Client: My target is a DUF7673 domain-containing protein, and the site is a mostly helical surface with both hydrophobic and charged residues. The binder is an antibody Fv.

Target sequence: MTKNEESLGKLFGAQLVKSLIDIQATKVLRRLVPAALCHTETGGVVGRLLLGLEDGEAHPFNLNDLRRLDPILQDECLLVIALDGTAMLKVRQRIERDDNGRVVWALLNSMWAPKQPNA

Starting design: VH: EVQLVQSGAEVKKPGASVKVSCKASGYTFTDYFMHWVRQAPGQGLEWIGYILPKKGDTTYRRKFQGRVTMTADTSTSTVYMELSSLRSEDTAVYYCARPGSEDDYASLAYWGQGTLVTVSS VL: DVQVTQSPSSLSASVGDRVTITCRSSQSDRFSQLLSSISWYLHKPGKAPQLLIYENTKRASGVPDRFSGSGSGTDFTLTISSLQPEDFATYYCQQSLLLSVTFGQGTKVEIK

The two are predicted to dock like this:
């Protein structure tokens, strides 16, 4: 076995871990989306987080809002933040891949995106 | 229709090796993990490892590390599991199994028919 | 390696009974618990295992609604709400977490 074959093997192993991280990021999002679709204070925190992960400049997120979540939901939010940083797909792409995902993404924006004060 | 068809029963002596094949059809072979699971007589299910055929990446249960090798041949849509230095406790039915979706790497919805490997002196 | 322990090891029941099987994971880390996934399988002699439940609570395609999965953290449960003659089998839980896959030791459900 040549040195090049060993190096490729190590690289492919790292790619396997990234693929598993992608799978997990999608699963966490599937748990967070229902919470974000509730017209509640909690739904607003989660919804704004998901929009911010996609486009933080358009959707600024106040990190202090995480303190308002119950412990389980707070852990889920922290987990999606950690997984998103190394995931291959962004939040919108993952949501839109699921059944009715384009409707879900549009609804999240309608509910939680900031209004343009100057437009 | 998803089908996993395994090679036939094997009888081996201690110290030998066995290579079991699993031919897949009815789906895009390279898109799904393939697992191997065994059951010894009177025992429960035991996970051996998995392979992702697209890249050939494998993960083995620690107990089998160094004795098991999984490979995939994308041209024939076939996964192989080779177990070396066979012992009598390796006598078992060996299954290949595939997850139910690309987004689920380990919930095994589709199973091969099983291959009996008997290790006896 | 993560260990999963099923209980009971075996049970006797009659058709129509409610049956509950538990699976306990040794994983204590809260983020690892959220990343883990439990599947449940039915296995009869001479046949390949059959997936019943995946992702802790979701029924696999074609599985009757008398089968349900529940639980979180370290404790997970398979419930058969009304046992049928075809349900006498051995049941396995399986935990997956990234690179780790582990089966429980099994629970044999026998006719009383």
């Amino acid at each position: 076995m040549t040195k090049n074959e060993e190096s490729l093997g190590k690289l492919f192993g790292a790619q396997l871990v990234k693929s598993l991280i992608d799978i997990q990021a999608t699963k966490v999002l599937r748990r967070l989306v229902p919470a974000a679709l509730c017209h509640t204070e909690t739904g607003g925190v989660v919804g704004r987080l998901l929009l911010g992960l996609e486009d933080g400049e358009a959707h600024p997120f106040n990190l202090n809002d995480l303190r308002r979540l119950d412990p389980i939901l707070q852990d889920e939010c922290l987990l999606v933040i950690a997984l998103d940083g190394t995931a291959m797909l962004k939040v919108r792409q993952r949501i839109e891949r699921d059944d009715n995902g384009r409707v879900v993404w549009a609804l999240l924006n309608s509910m939680w995106a900031p209004k343009q004060p100057n437009a | 229709e998803v089908q996993l068809v395994q090679s036939g029963a094997e009888v081996k002596k201690p110290g030998a090796s066995v290579k079991v094949s699993c031919k897949a059809s009815g789906y895009t072979f390279t898109d799904y993990f393939m697992h191997w699971v065994r059951q010894a007589p009177g025992q429960g299910l035991e996970w051996i490892g998995y392979i992702l055929p697209k890249k050939g990446d494998t993960t083995y249960r620690r107990k089998f590390q160094g004795r098991v090798t999984m490979t995939a041949d994308t041209s024939t849509s076939t996964v192989y599991m080779e177990l070396s230095s066979l012992r009598s406790e390796d006598t078992a039915v060996y299954y290949c199994a595939r997850p139910g979706s690309e987004d689920d790497y380990a919930s095994l919805a589709y199973w091969g028919q099983g291959t009996l490997v008997t290790v006896s002196s | 390696d993560v260990q999963v322990t099923q209980s009971p090891s075996s049970l006797s029941a009659s058709v129509g009974d409610r049956v509950t099987i538990t699976c306990r994971s040794s994983q204590s880390d809260r983020f690892s618990q959220l990343l883990s996934s439990i599947s449940w399988y039915l296995h009869k002699p001479g046949k390949a295992p059959q997936l019943l439940i995946y992702e802790n609570t979701k029924r696999a395609s074609g599985v009757p609604d008398r089968f349900s999965g529940s639980g979180s953290g370290t404790d997970f449960t398979l419930t058969i709400s009304s046992l049928q003659p075809e349900d006498f089998a051995t049941y396995y839980c399986q935990q997956s977490l990234l690179l780790s896959v582990t089966f429980g030791q099994g629970t044999k459900v026998e006719i009383k």

Consultant: Nothing here has been made or tested; structures and binding effects alike are computed. Numbering is sequential along each chain, and I label antibody residues heavy or light. Each step is compared with the reference, the best design so far.

Client: What's the verdict on heavy Asp57→Glu?

Consultant: Neutral: predicted binding is about the same, so the reference stays. In CDR-H2, aspartate rests against target Leu16. The longer glutamate also reaches target Gln15 and hydrogen-bonds to the Leu16 backbone, without evident benefit.

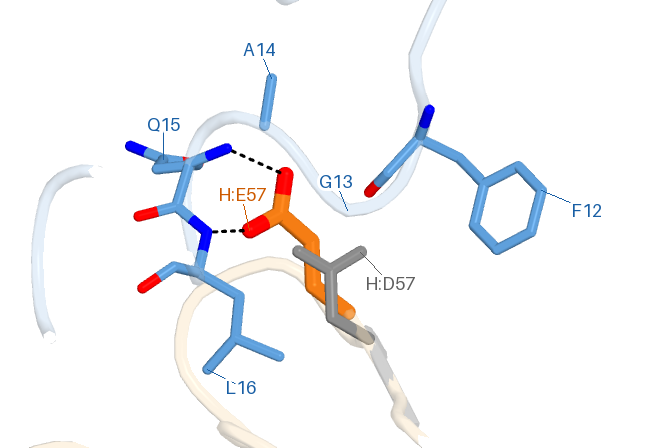
Heavy Asp57→Glu is shown near target Gln15 and Leu16, with the old side chain gray, the new one orange and target residues blue. Only one of the repeated predictions is pictured each time, with dashes for its possible hydrogen bonds; the text goes by what most predictions agree on, which may be fewer bonds.

Client: What consequence does heavy Asp57→Ile + heavy Asp103→Lys have?

Consultant: Predicted binding becomes far weaker, with no reliable placement of the antibody. Heavy Asp103 in CDR-H3 forms salt bridges with target Arg30 and Arg97, so lysine probably meets repulsion. The isoleucine may also contribute.

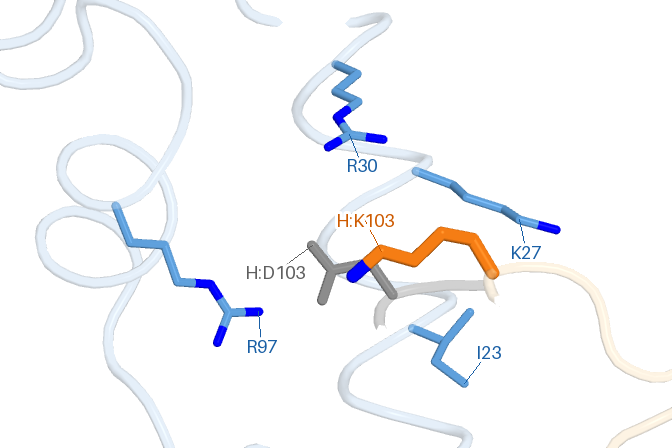
Heavy Asp103→Lys is shown with target Lys27, Arg30 and Arg97.

Client: Briefly, how does heavy Thr58→Ala change binding?

Consultant: It boosts predicted binding and becomes the reference. Either side chain only grazes target Leu16, so local contacts don't explain the gain. Elsewhere, light Phe31 picks up target Leu78 and light Leu98 picks up target Leu20, perhaps through a small shift in the antibody's seating.

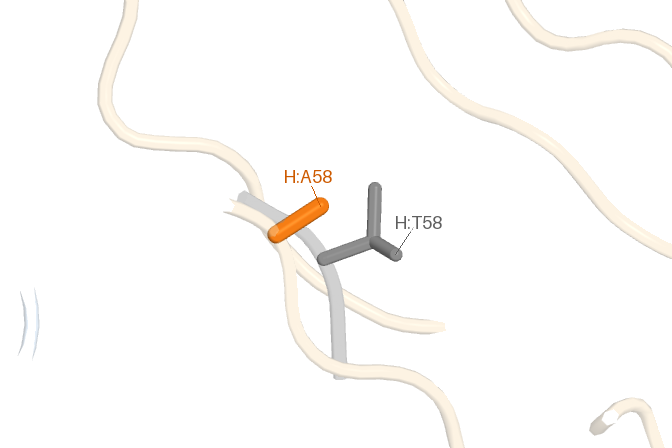
Heavy Thr58→Ala is shown with no target residue close enough to draw.

Client: What's the verdict on heavy Tyr50→Phe + light Leu34→Phe + light Leu98→Asn?

Consultant: Unfavourable, with weaker predicted binding. Both phenylalanines keep their predecessors' contacts, and light Phe34 adds target Ile72. In CDR-L3, however, light Leu98 lies against target Leu20 and Gln24, whereas polar asparagine hardly reaches Leu20. Light Phe31 also loses target Leu78. Reduced packing is a plausible cause, though no mutation is isolated.

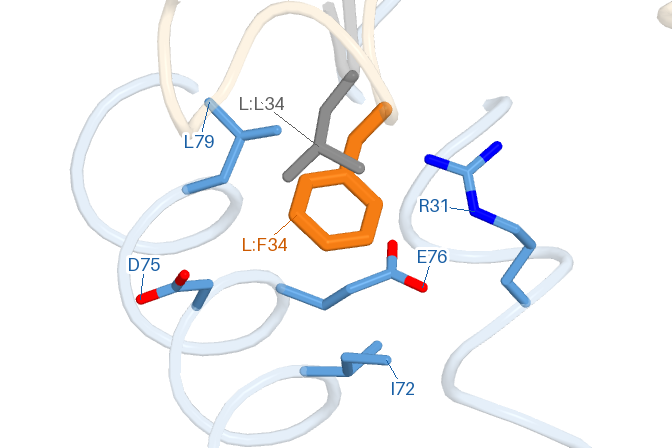
Light Leu34→Phe is shown with target Arg31, Ile72, Asp75, Glu76 and Leu79.

Client: What does light Phe31→Leu + light Leu99→Phe do to binding?

Consultant: It is predicted to become far weaker, and no dependable complex emerges. In the reference, light Phe31 contacts target Asp75 and Leu78, while light Leu99 meets target Leu16 and Leu20. Shrinking one and enlarging the other may spoil the fit, although both stay hydrophobic.

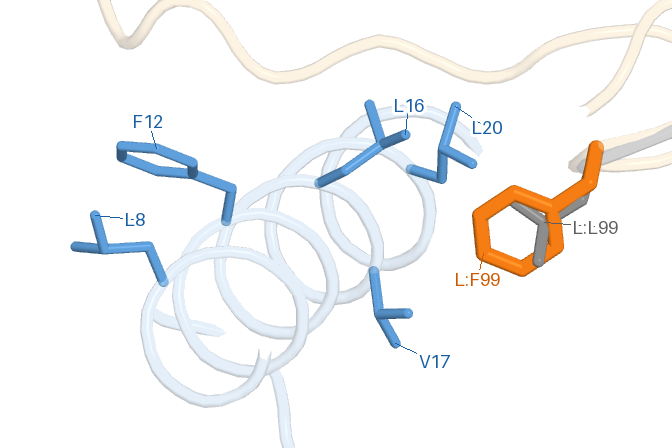
Light Leu99→Phe is shown with target Phe12, Leu16, Val17 and Leu20.

Client: How does light Leu34→Asp + light Leu98→Met change binding?

Consultant: It sharply erodes predicted binding, leaving the pose uncertain. Light Leu34 in CDR-L1 nestles against target Asp75, Glu76 and Leu79. Aspartate would remove hydrophobic surface and put negative charge beside acids. That seems a likely penalty, but methionine's share is unknown.

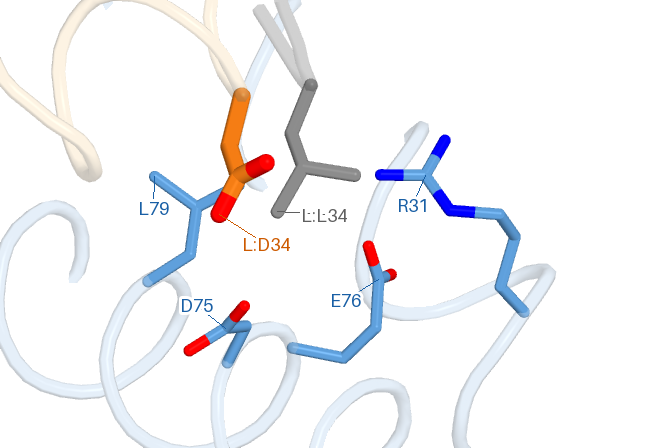
Light Leu34→Asp is shown with target Arg31, Asp75, Glu76 and Leu79.

Client: And the verdict on heavy Ala58→Pro + heavy Thr59→Phe + light Phe31→Asn?

Consultant: Very unfavourable: predicted binding is far weaker, with no trustworthy pose to inspect. Proline could distort CDR-H2, phenylalanine could crowd the spot where heavy Thr59 meets target Leu16, and asparagine removes the ring lying against target Asp75 and Leu78. Any of these might be responsible.

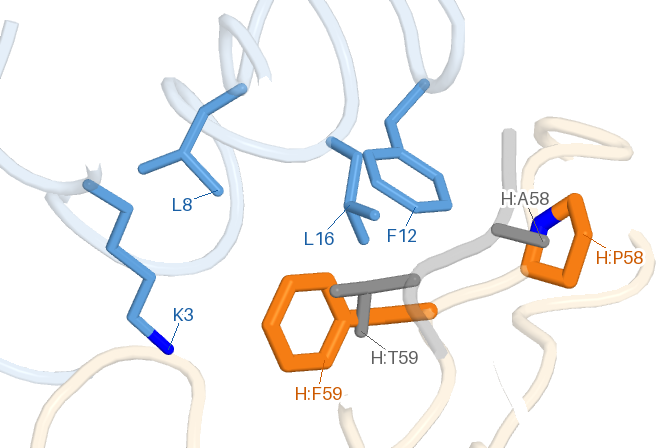
Heavy Ala58→Pro + heavy Thr59→Phe is shown with target Leu8, Phe12 and Leu16.

Client: What consequence does light Leu98→Thr have?

Consultant: Modelled binding becomes weaker. The shorter threonine only brushes target Leu20 and Gln24, where leucine sits snugly. Heavy Tyr50 and Asp57 also lose interactions with target Leu16, as does light Leu34 with target Leu79. This lone mutation suggests that leucine's hydrophobic reach helps seat both chains.

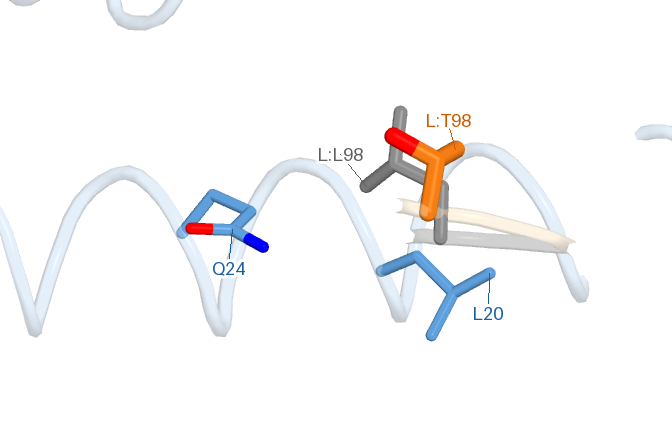
Light Leu98→Thr is shown with target Leu20 and Gln24.

Client: How does heavy Lys54→Ser change binding?

Consultant: It leaves predicted binding about as is, and the reference keeps lysine. Neither residue touches the target consistently, which probably explains the indifference.

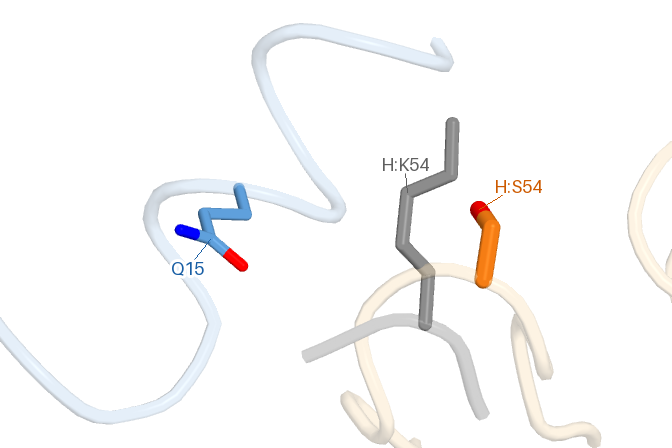
Heavy Lys54→Ser is shown with target Gln15.

Client: What's the verdict on heavy Asp57→Glu + light Ser32→Leu?

Consultant: Favourable: predicted binding improves, and both join the reference. Heavy Asp57 touches target Leu16 and hydrogen-bonds to its backbone. Glutamate lies along target Gly13 and Gln15 and bonds to the backbones of both Gln15 and Leu16. Light position 32 has no lasting target contact before or after. Because glutamate alone is neutral in the starting design, the gain could depend on light Leu32, the heavy Ala58 background or the combination.

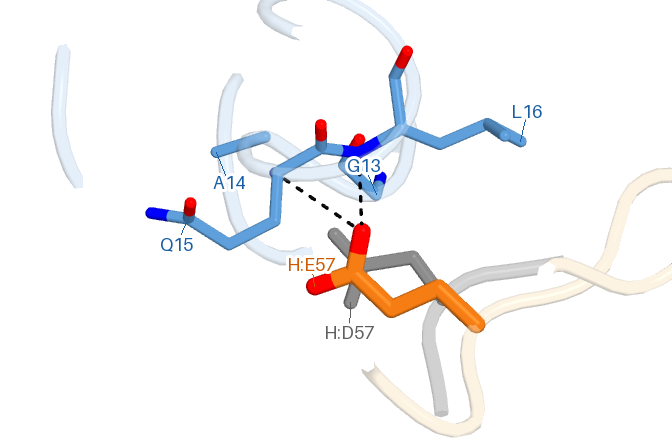
Heavy Asp57→Glu is shown with target Gly13, Ala14, Gln15 and Leu16.

Client: What follows from light Gln33→Arg + light Leu99→Phe?

Consultant: Computed binding becomes weaker. Light position 33 has no steady hold on the target either way. Phenylalanine keeps target Leu16 and Leu20 and adds Phe12 and Val17, but light Leu98 loses target Leu20, and heavy Asp103 approaches the like-charged target Asp22. The ring may gain contacts at its neighbours' expense, though arginine could also matter.

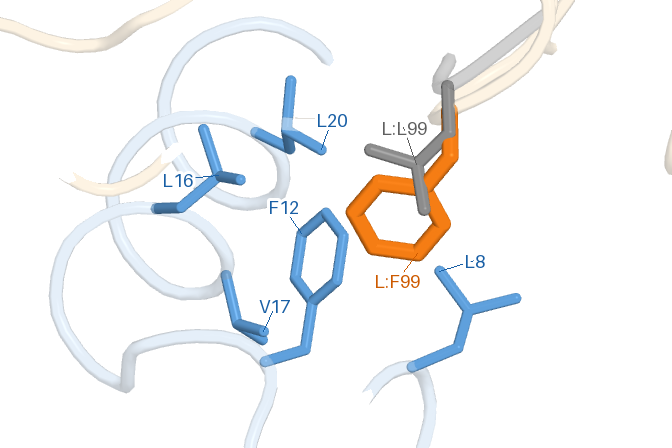
Light Leu99→Phe is shown with target Leu8, Phe12, Leu16, Val17 and Leu20.

Client: How does heavy Phe33→Met + light Leu34→Tyr change binding?

Consultant: It greatly erodes predicted binding. Heavy Phe33 in CDR-H1 spans target Leu16, Leu20 and Ile23; methionine retains only Leu16. Light Leu98 loses target Leu20 too. Tyrosine keeps leucine's contacts, adding target Ile72 and a hydrogen bond to target Asp75. I suspect poorer coverage of the hydrophobic patch, but tyrosine's bulk may contribute.

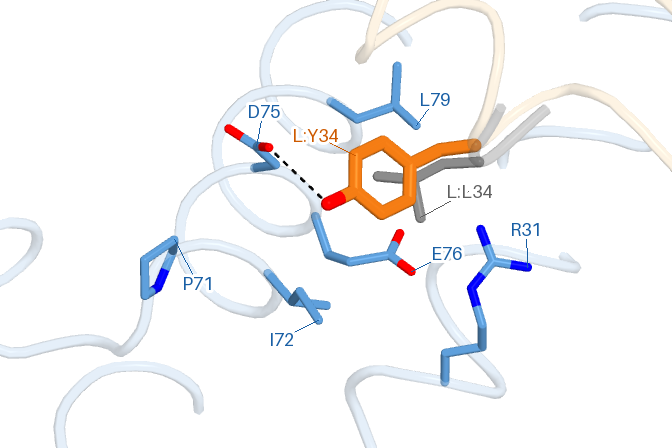
Light Leu34→Tyr is shown with target Arg31, Ile72, Asp75, Glu76 and Leu79.

Client: Your verdict on heavy Thr59→Ile + light Arg30→Tyr + light Leu34→Lys?

Consultant: Strongly unfavourable, with far weaker predicted binding and no credible pose. Tyrosine cannot keep light Arg30's salt bridge to target Asp75, and isoleucine removes a hydroxyl near target Leu16. Lysine might seem suited to the target's nearby acids, but may pack less well than leucine. These effects can't be separated.

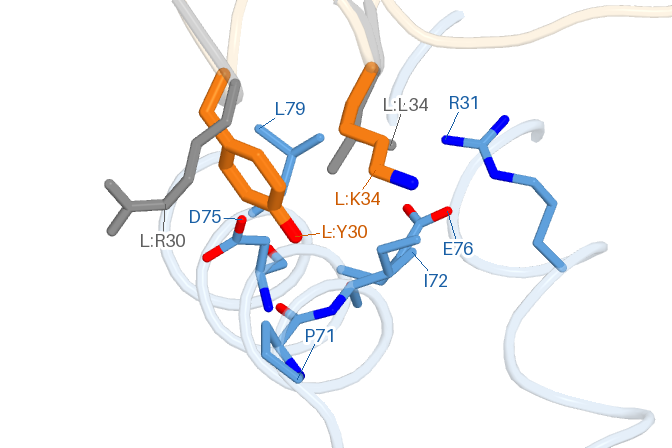
Light Leu34→Lys + light Arg30→Tyr is laid onto the earlier design's pose, beside target Arg31, Asp75, Glu76 and Leu79.

Client: What consequence does heavy Lys55→Ser + heavy Asp104→Glu + light Arg30→Thr have?

Consultant: Predicted binding becomes stronger, and all three enter the reference. Heavy Asp104 scarcely reaches target Lys27, whereas the longer glutamate forms a salt bridge with it. Serine keeps lysine's contact with target Gln15, while threonine gives up the bridge to target Asp75. Heavy Phe33 trades target Leu16 for Ser19. Heavy Thr59 and light Leu99 also leave target Leu16, while heavy Glu57 settles against it and bonds to the target's Ala14 backbone. The new salt bridge is an attractive explanation, but the credit belongs to the set.

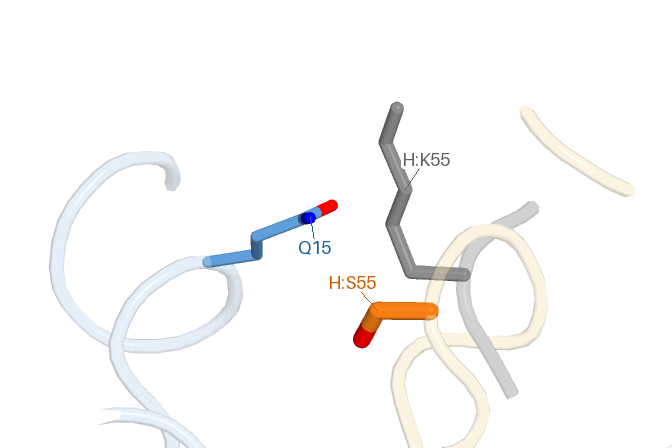
Heavy Lys55→Ser is shown with target Gln15.

Client: Which design ranks best overall?

Consultant: The one carrying heavy Lys55→Ser + heavy Asp57→Glu + heavy Thr58→Ala + heavy Asp104→Glu + light Arg30→Thr + light Ser32→Leu. Its predicted binding is far better than the starting design's, with moderate confidence in the interface.

Its sequence: VH: EVQLVQSGAEVKKPGASVKVSCKASGYTFTDYFMHWVRQAPGQGLEWIGYILPKSGEATYRRKFQGRVTMTADTSTSTVYMELSSLRSEDTAVYYCARPGSEDEYASLAYWGQGTLVTVSS VL: DVQVTQSPSSLSASVGDRVTITCRSSQSDTFLQLLSSISWYLHKPGKAPQLLIYENTKRASGVPDRFSGSGSGTDFTLTISSLQPEDFATYYCQQSLLLSVTFGQGTKVEIK

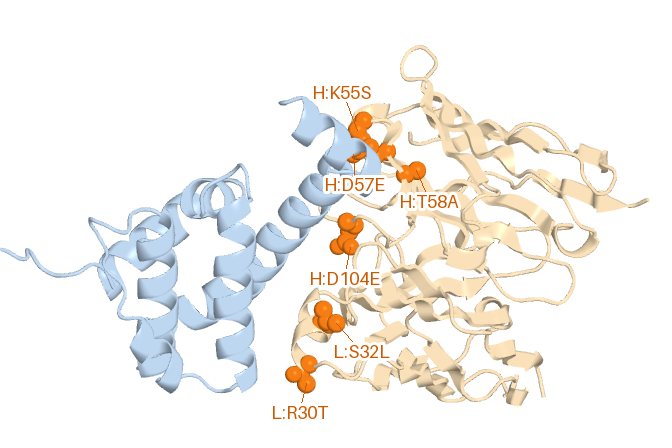
The whole final complex shows the target in pale blue and the binder in pale orange, with side chains that differ from the start as orange spheres.

Client: So what does this target want from a binder?

Consultant: The predictions favour well-fitted hydrophobic cover over target Leu16, Leu20 and Ile23: aromatic rings at heavy 33, 50 and 105, and leucines at light 98 and 99. Light Phe31, Leu34 and Leu35 cover the region around target Asp75 and Leu79, with the two leucines adding backbone hydrogen bonds to target Arg31 and Gln24.

They also favour acids around that core: heavy Asp103 facing target Arg30, heavy Glu104 and light Glu55 facing target Lys27, and heavy Glu57 meeting the target backbone from Ala14 to Leu16. Alanine is preferred over threonine at heavy 58.

Avoid short polar residues at light 98. On the less direct evidence of combined mutations, also avoid positive charge at heavy 103, charged or aromatic residues at light 34, phenylalanine at light 99, and losing the rings at heavy 33 or light 31.